# A helical minibinder on the loops and strands of a CopC domain

The surface we are looking at belongs to a CopC domain-containing protein from an Actinomycetes bacterium. It is built from loops and the strands beside them, and it mixes acidic side chains with exposed hydrophobic ones and an arginine. Over it lies a helical minibinder of 73 residues.

Here is the target: MVNKKVLTAALVVLLSLGGLPAQSHSQLVDASPRPNTTLTTSPRQVLLTFNEELIDLGGKSNVITVTNARNQRVAVGQTVVASNQLSASFSRNLAVGRYTVWWRAVSADGHPISGKYRFSITKRR

And here is the starting binder: QPILPPPTESQIRDARMVIRAYARRKARGEPRLTEEERRFLVDMAVRFRQHREQLSPEVRQLLAAIEAALAAQ

The predicted pose of the binder on its target:
């Protein structure tokens, strides 16, 4: 399982922060592509890992969207919820440039959270 | 209302999780479903009722809990 090491590392990071008694919210604990990274190859998907289980309420309750530097939507497949992860596949290779990942997730306690981050793709030498 | 596909195992699990989360919130004095939860449970109630004869006893109990949660809103 390719993601087992990512989940373990995420759990350790959460515990090392001295977790608060009132942590009732889902938190993003890992992302691929990683925030603020620069890649030389086109990623196949966005994969987001959370610290707890997600609920699939249908519709756009859990969603990943991606925009390019011109705020134009990049084609991604249906957002998939599996356990504590969201994913969406890119239907085509991405061009060189900057990208913003926008996401929304609904945790097992029913509360939505959302966020965004950026990554970049640069040409291979 | 058109006949919807039978509920999947995933949908049953998610409905159970929504009802558990609702019960925990209700126990804390917060007995509301979110709008997304309500819409999901309405859809699940329709699906479960349309396929009632194929539901296990445990899923029939879940349907009753869904109906009670919706009625309490």
């Amino acid at each position: 399982m390719v993601n087992k090491k990512v989940l373990t590392a995420a759990l350790v990071v959460l515990l090392s922060l001295g977790g608060l008694p009132a942590q009732s919210h889902s938190q993003l604990v890992d992302a691929s592509p990683r925030p603020n990274t620069t890649l030389t190859t086109s990623p196949r998907q966005v994969l987001l890992t959370f610290n707890e289980e997600l609920i699939d309420l249908g519709g756009k309750s859990n969603v990943i969207t991606v925009t390019n530097a011109r705020n134009q939507r990049v084609a991604v497949g249906q957002t998939v919820v599996a356990s504590n992860q969201l994913s969406a596949s890119f239907s085509r290779n991405l061009a060189v440039g900057r990208y913003t990942v926008w996401w929304r997730a609904v945790s097992a306690d029913g509360h939505p959270i959302s966020g965004k981050y950026r990554f970049s793709i640069t040409k291979r030498r | 209302q058109p006949i919807l596909p039978p509920p999947t195992e995933s949908q049953i699990r998610d409905a159970r999780m929504v009802i558990r989360a609702y019960a925990r919130r209700k126990a804390r004095g917060e007995p509301r479903l979110t709008e997304e939860e309500r819409r999901f449970l309405v859809d699940m109630a329709v699906r479960f009722r349309q396929h009632r004869e194929q539901l296990s006893p445990e899923v029939r109990q879940l349907l009753a809990a869904i109906e009670a949660a919706l009625a309490a809103q």

Every structure and every effect we discuss comes from computational prediction, with nothing measured at the bench.

At the outset, the binder's first helix runs along the target's Glu53, Ile55 and Asp56 and reaches Ala108 and Asp109 in another loop. Its second helix meets the target's Leu57, Ser61 and Arg104. Each design is made from the best one so far, which we call the template, and is compared with it. Mutations are always in the binder.

## The helices over Glu53, Leu57 and Arg104

We begin with Phe40Tyr, and the predicted outcome is a loss of binding. In the template, Phe40 on the second helix rests against the target's Leu57. With tyrosine, no reliable bound arrangement emerges, so we have no new contacts to inspect. The added hydroxyl may be awkward to accommodate beside a hydrophobic partner, but that is an inference. We keep phenylalanine.

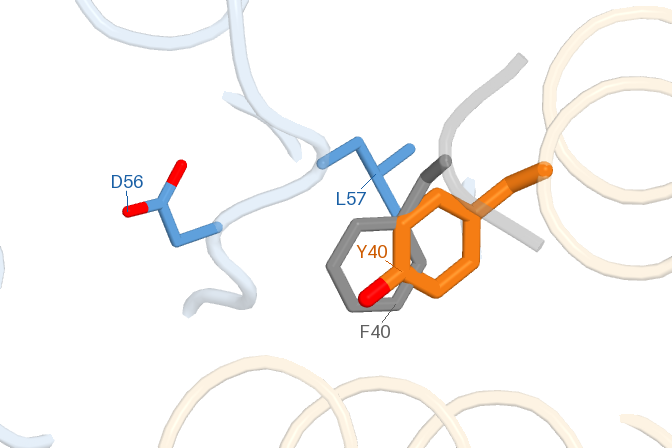
Phe40Tyr beside the target's Asp56 and Leu57, with the old side chain in gray, the new one in orange and target residues in blue. These views use one predicted model apiece and draw its polar contacts as dashes; the text goes by what most predictions agree on, which may be fewer bonds.

Under Glu36Asp, the interface is expected to become neither stronger nor weaker. Glu36, also on the second helix, touches the target's Ser61 and forms a salt bridge with its Arg104. The shorter aspartate keeps the bridge and lets go of Ser61. The binder also shifts, and its first helix gives up some contacts with the target's Glu53, Ile55 and Asp56. Either acid can evidently reach Arg104, and the template stays as it is.

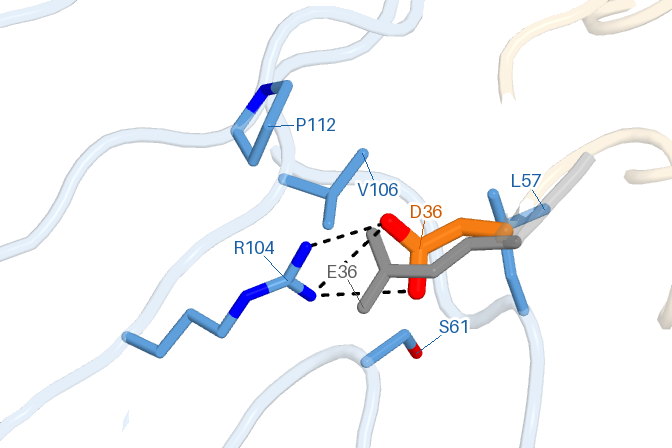
Glu36Asp near the target's Ser61, Arg104 and Val106, with the old binder laid onto the new pose.

For the Arg13Phe design, predicted binding deteriorates. Arg13, on the first helix, pairs with the target's Glu53. Phenylalanine has no positive charge to offer that carboxylate, and the variant cannot be placed on the target with confidence. Losing the salt bridge is a plausible cause, as is putting a hydrophobic ring at a polar spot. Arginine stays.

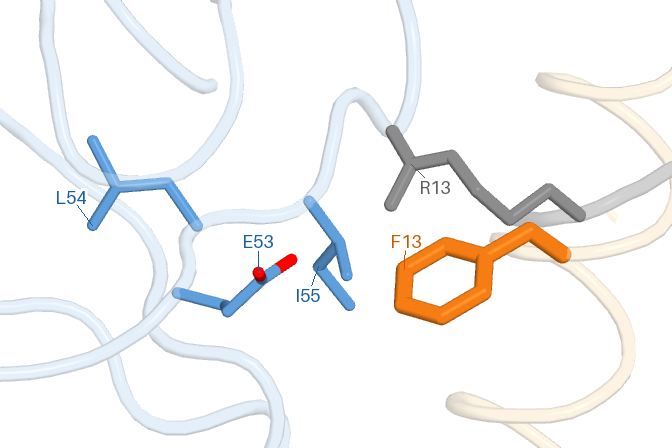
Arg13Phe alongside the target's Glu53, Leu54 and Ile55.

So how does Phe40Leu compare with the template? It is predicted to bind more weakly, again without a dependable pose, and we set it aside. Leucine is hydrophobic, yet it is smaller than the ring that lies on the target's Leu57 and differently shaped. Taken with tyrosine, this suggests that the position is particular about shape as well as polarity.

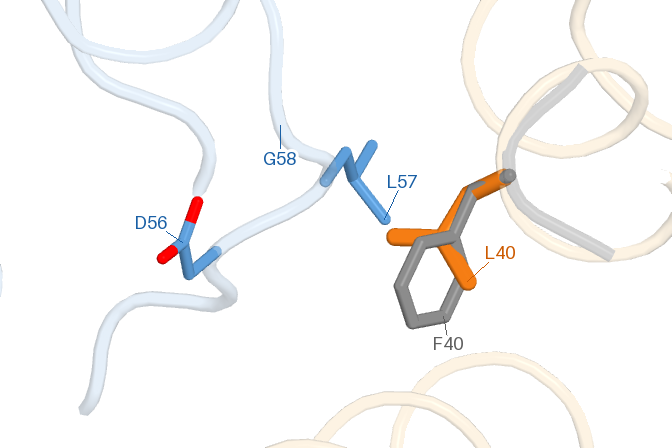
Phe40Leu near the target's Asp56, Leu57 and Gly58, with the variant laid onto the earlier design's pose.

Modelled binding by Ser10Lys/Glu36Asp/Arg39Pro far surpasses that of the template. Ser10, on the first helix, had no lasting contact, whereas lysine reaches the target's Asp56 and forms a salt bridge. Asp36 holds the target's Arg104, now hydrogen-bonds to Ser61, and packs against Val106. Position 39 stays clear of the target as either arginine or proline. Elsewhere, the binder's Arg25 settles against the target's His111, while its Arg13 loses the bridge to Glu53 and its Asp14 eases off Ile55 and Asp56.

Glu36Asp alone made little difference, so the gain seems to need at least one of its companions. The new charge pair is an attractive explanation, but proline could also reshape the second helix, and we cannot separate them. All three mutations enter the template.

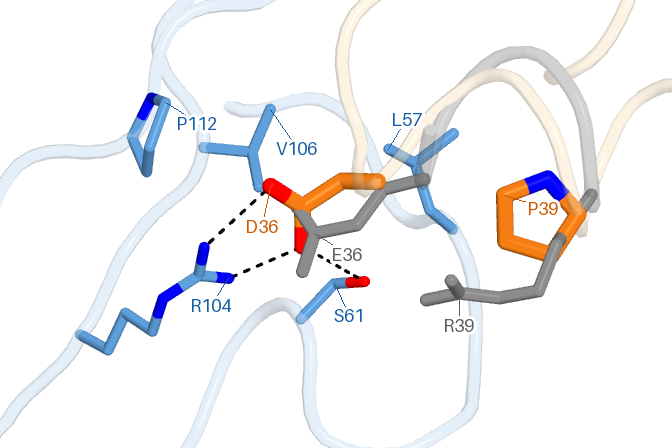
The Glu36Asp and Arg39Pro mutations, with the target's Leu57, Ser61, Arg104, Val106 and Pro112.

## Around Asp56, and away from the contact surface

The computed outcome of Asp14Glu/Arg28Glu/Phe40Val is a loss of binding. Asp14, on the first helix, sits close to the target's Asp56, one negative charge beside another. Glutamate packs against that residue and hydrogen-bonds to its backbone, but the like charges remain. The binder's Arg28 only grazed the target's Asp109, and Glu28 makes no stable contact. Val40 still touches the target's Leu57, with a much smaller side chain. A new hydrogen bond from the binder's Glu30 to the target's His111 does not rescue the design. Any of the three mutations could be responsible, and none is kept.

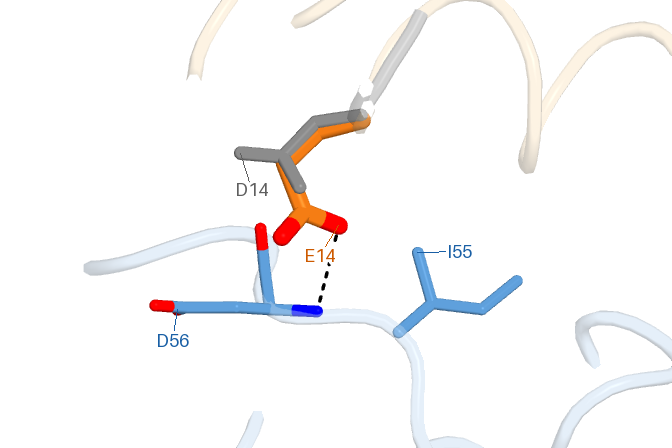
Asp14Glu beside the target's Ile55 and Asp56, with the old binder laid onto the new pose.

With Ala65Glu, the modelled interface comes out about as strong as before. Position 65 lies on the third helix, and neither side chain engages the target. Far from the mutation, the binder's Arg24 finds the backbone of the target's Ala108, and its Arg28 pairs with Asp109. Notice that extra contacts can appear without a better outcome. The template is unchanged.

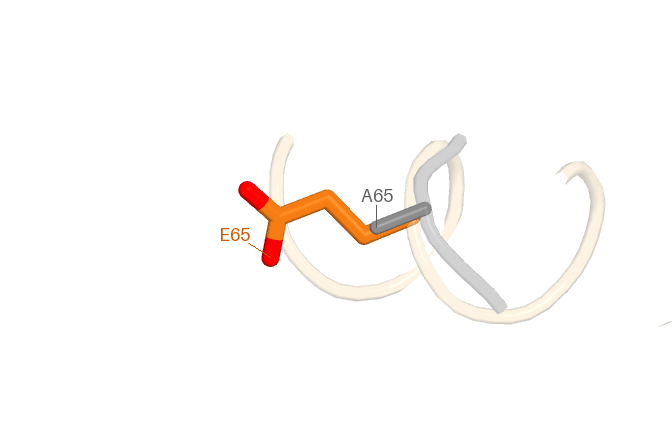
Ala65Glu, with no target residue close enough to be drawn.

For Tyr22Leu, predicted binding improves by a large margin. Yet this position on the first helix has no steady contact with the target before or after. What changes lies elsewhere: the binder's Asp14 packs against the target's Asp56 and hydrogen-bonds to its backbone, while Asp36 loses touch with the target's Val106. These small shifts hardly explain so large a gain. Leucine favors helices and may help the binder's own packing, though that is conjecture. Leu22 joins the template.

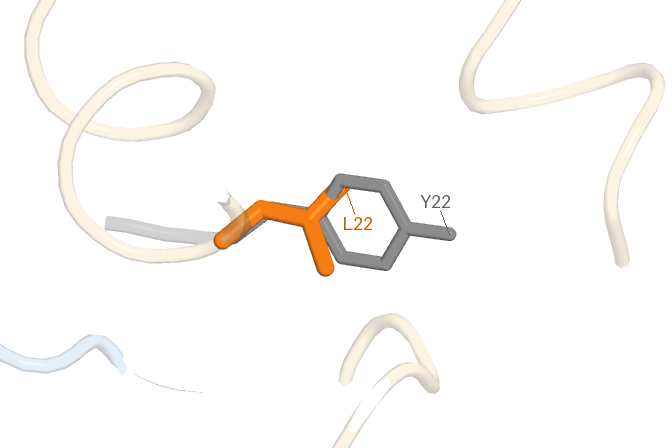
Tyr22Leu, where no target residue lies near enough to appear.

Now set Asp14Ser against that template: the variant is predicted to bind more tightly. Aspartate packed on the target's Ile55 and Asp56 and bonded to the Asp56 backbone, at the price of bringing like charges together. Serine gives up the packing, keeps the hydrogen bond and carries no charge. Relief of repulsion is the natural reading, and it is consistent with the earlier design in which glutamate kept the charge.

Meanwhile the binder's Met17 gains contact with the target's Glu53, its Thr34 hydrogen-bonds to the backbone of Gly110, and its Asp36 returns to Val106. We carry Ser14 forward.

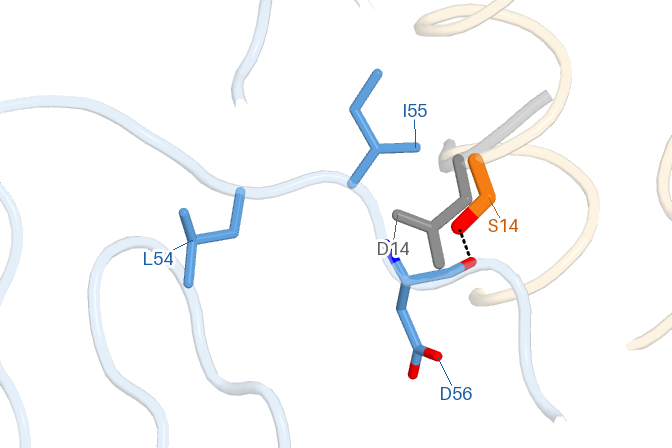
Asp14Ser next to the target's Leu54, Ile55 and Asp56.

## The binder's loop over Gly110 and His111

Predicted binding by Thr34Ala trails that of the template. Thr34 lies in the loop between the first two helices, where it bonds to the backbone of the target's Gly110. Alanine still touches that glycine, but it has no hydroxyl, and the hydrogen bond disappears. So does the salt bridge from the binder's Arg13 to the target's Glu53, which the template had recovered. Threonine stays.

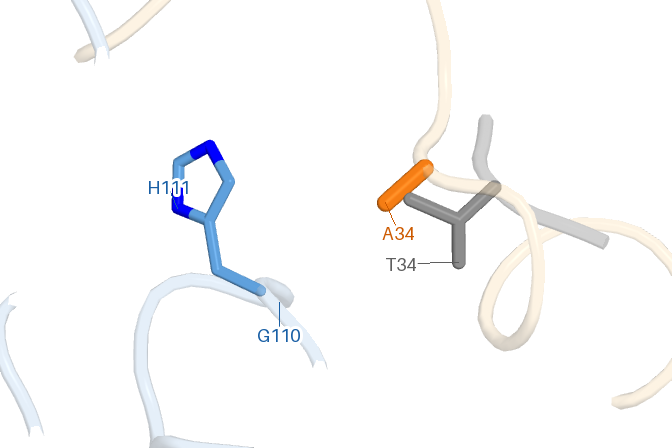
Thr34Ala by the target's Gly110 and His111.

The expected result of Thr34Val is also a loss of binding. This is an informative comparison, because valine has nearly the shape of threonine, with a methyl in place of the hydroxyl. It packs against the target's Gly110 and His111 without making the hydrogen bond. The binder's Glu35 picks up a salt bridge to the target's Arg104, but Asp36 loses its bond to Ser61 and its contact with Val106. Both substitutions point to the hydroxyl as the useful feature, so we again keep threonine.

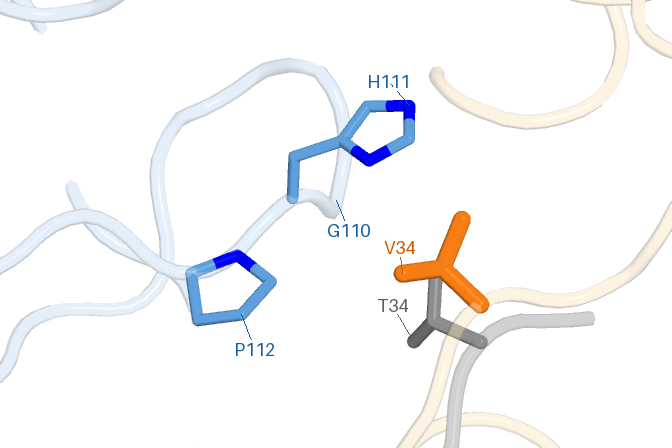
Thr34Val with the target's Gly110, His111 and Pro112.

Under Glu30Arg, we expect no real change in the strength of the interface. Glu30, in the same loop, merely brushes the target's His111, and arginine finds no steady partner. The binder's Asp36 loses some packing against the target's Ser61, with little apparent cost. This peripheral position seems to tolerate either charge, and the template stands.

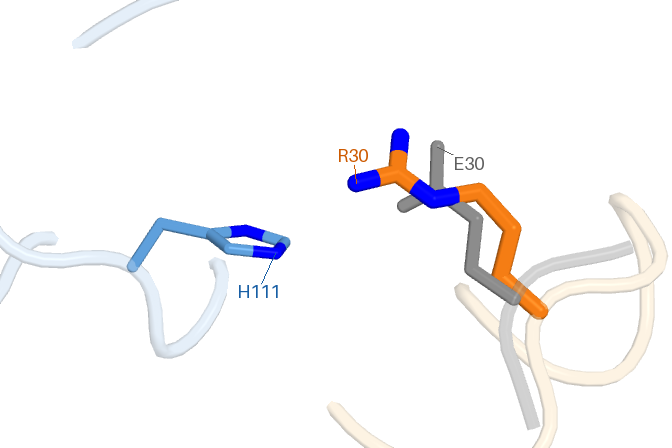
Glu30Arg near the target's His111.

## Across both helices, from Asp56 to Asp109

For Lys10Arg/Arg13Asp/Glu37Asn, binding deteriorates in the prediction. In the template, Lys10 packs and pairs with the target's Asp56 and also hydrogen-bonds to the backbone of Val81. Arginine reproduces all of that. Asp13, however, abandons the salt bridge to the target's Glu53. Position 37, on the second helix, is marginal either way: glutamate skims the target's Leu57 and Gly110, and asparagine only Leu57.

The binder's Val18 and Glu35 gain contacts, while its Thr34 loses the bond to Gly110. Charge reversal at position 13 is the leading suspect, given the phenylalanine result, but this design does not isolate it. We keep the template.

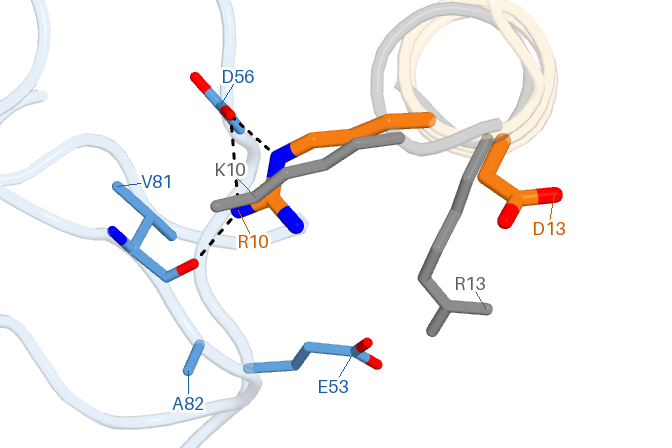
Lys10Arg and Arg13Asp with the target's Glu53, Asp56, Val81 and Ala82.

Put Arg25Met/Asp36Asn/Phe40Trp beside the template, and the variant is predicted to bind far more weakly. Arg25, on the first helix, hydrogen-bonds to the backbone of the target's Asp109 and lies against His111. Methionine cannot donate that bond and simply touches Gly110. Asn36 still contacts the target's Arg104, but the salt bridge goes with the charge, and the Ser61 and Val106 contacts go too. The bulkier Trp40 remains on the target's Leu57.

Some new contacts form elsewhere, while the binder's Thr34 again loses its hydrogen bond. Stripping polar anchors from both helices probably matters, though we cannot apportion the blame. The design is dropped.

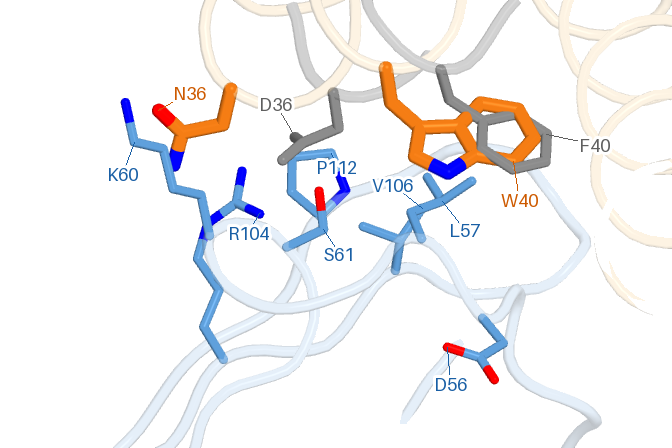
Asp36Asn and Phe40Trp with the target's Leu57, Ser61, Arg104 and Val106.

Computed binding by Val18Leu falls short of the template's. Both side chains, on the first helix, make only glancing contact with the target's Ile55 and Leu57, so the local contacts do not explain the result. Farther away, the binder's Thr34 loses its bond to Gly110, and its Asp36 loses the bond to Ser61 and the packing on Val106. Perhaps the larger leucine disturbs how the helices sit together. Valine stays.

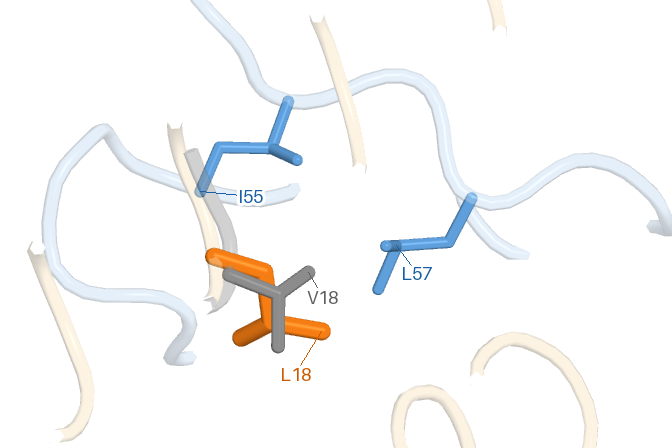
Val18Leu facing the target's Ile55 and Leu57.

The predicted outcome of Arg25Lys/Arg28Tyr/Glu37Trp is a large loss of binding. In the template, Arg25 holds the target's Asp109 backbone and His111, and Arg28 forms a salt bridge with Asp109. Neither replacement keeps a steady contact, even though lysine retains the positive charge. Trp37 loses the light touch that glutamate had on the target's Leu57 and Gly110.

The binder shifts and finds some new packing, but the hydrogen bonds of its Thr34 and Asp36 are gone. The arginines may help hold this end in register, although the bulky tryptophan could also drive the shift. None of these mutations is kept.

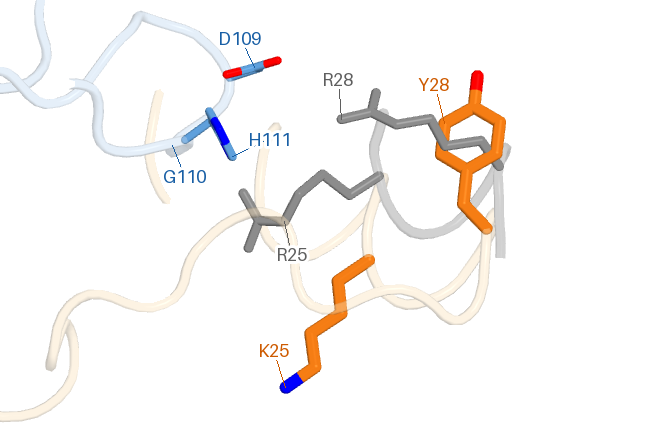
Arg25Lys and Arg28Tyr by the target's Asp109, Gly110 and His111.

## The interface as a whole

The best design overall is Ser10Lys/Asp14Ser/Tyr22Leu/Glu36Asp/Arg39Pro. It is predicted to bind far better than the starting binder, and its interface is modelled with confidence.

Its sequence is: QPILPPPTEKQIRSARMVIRALARRKARGEPRLTEDERPFLVDMAVRFRQHREQLSPEVRQLLAAIEAALAAQ

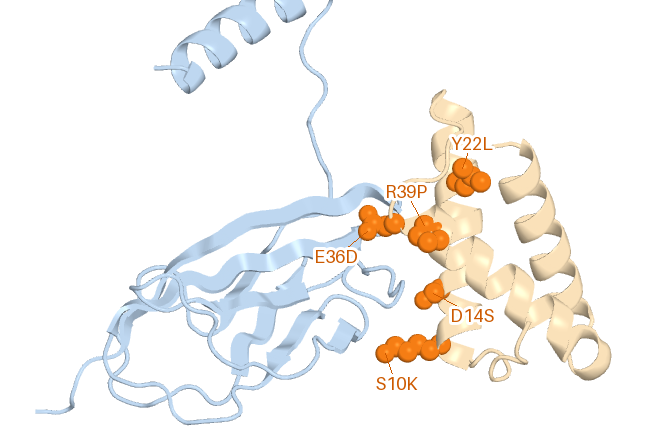
The whole final complex, with the target in pale blue, the binder in pale orange and the side chains that differ from the start as orange spheres.

So what does this target want? The predictions favor positive side chains facing its acidic loops: binder Lys10 at Asp56, Arg13 at Glu53, and Arg25 and Arg28 at Asp109. Close to the target's Asp56, they prefer a small, neutral hydrogen-bonding residue, serine, at binder position 14. They also favor a hydroxyl at binder position 34 for the Gly110 backbone, and an acid at 36 for Arg104 and Ser61.

Between these polar anchors, the modelled binder lays Met17 on the target's Glu53 and Ile55, Ala21 on Asp109, and Phe40 on Leu57. Leucine is favored at binder position 22, apparently for an indirect reason. The predictions argue against an acid at position 14, giving up arginine at 13, removing the hydroxyl at 34, enlarging Val18 to leucine, or replacing Phe40. Changing Arg25, Arg28 or the charge of Asp36 also looks risky, although that evidence comes only from combined mutations.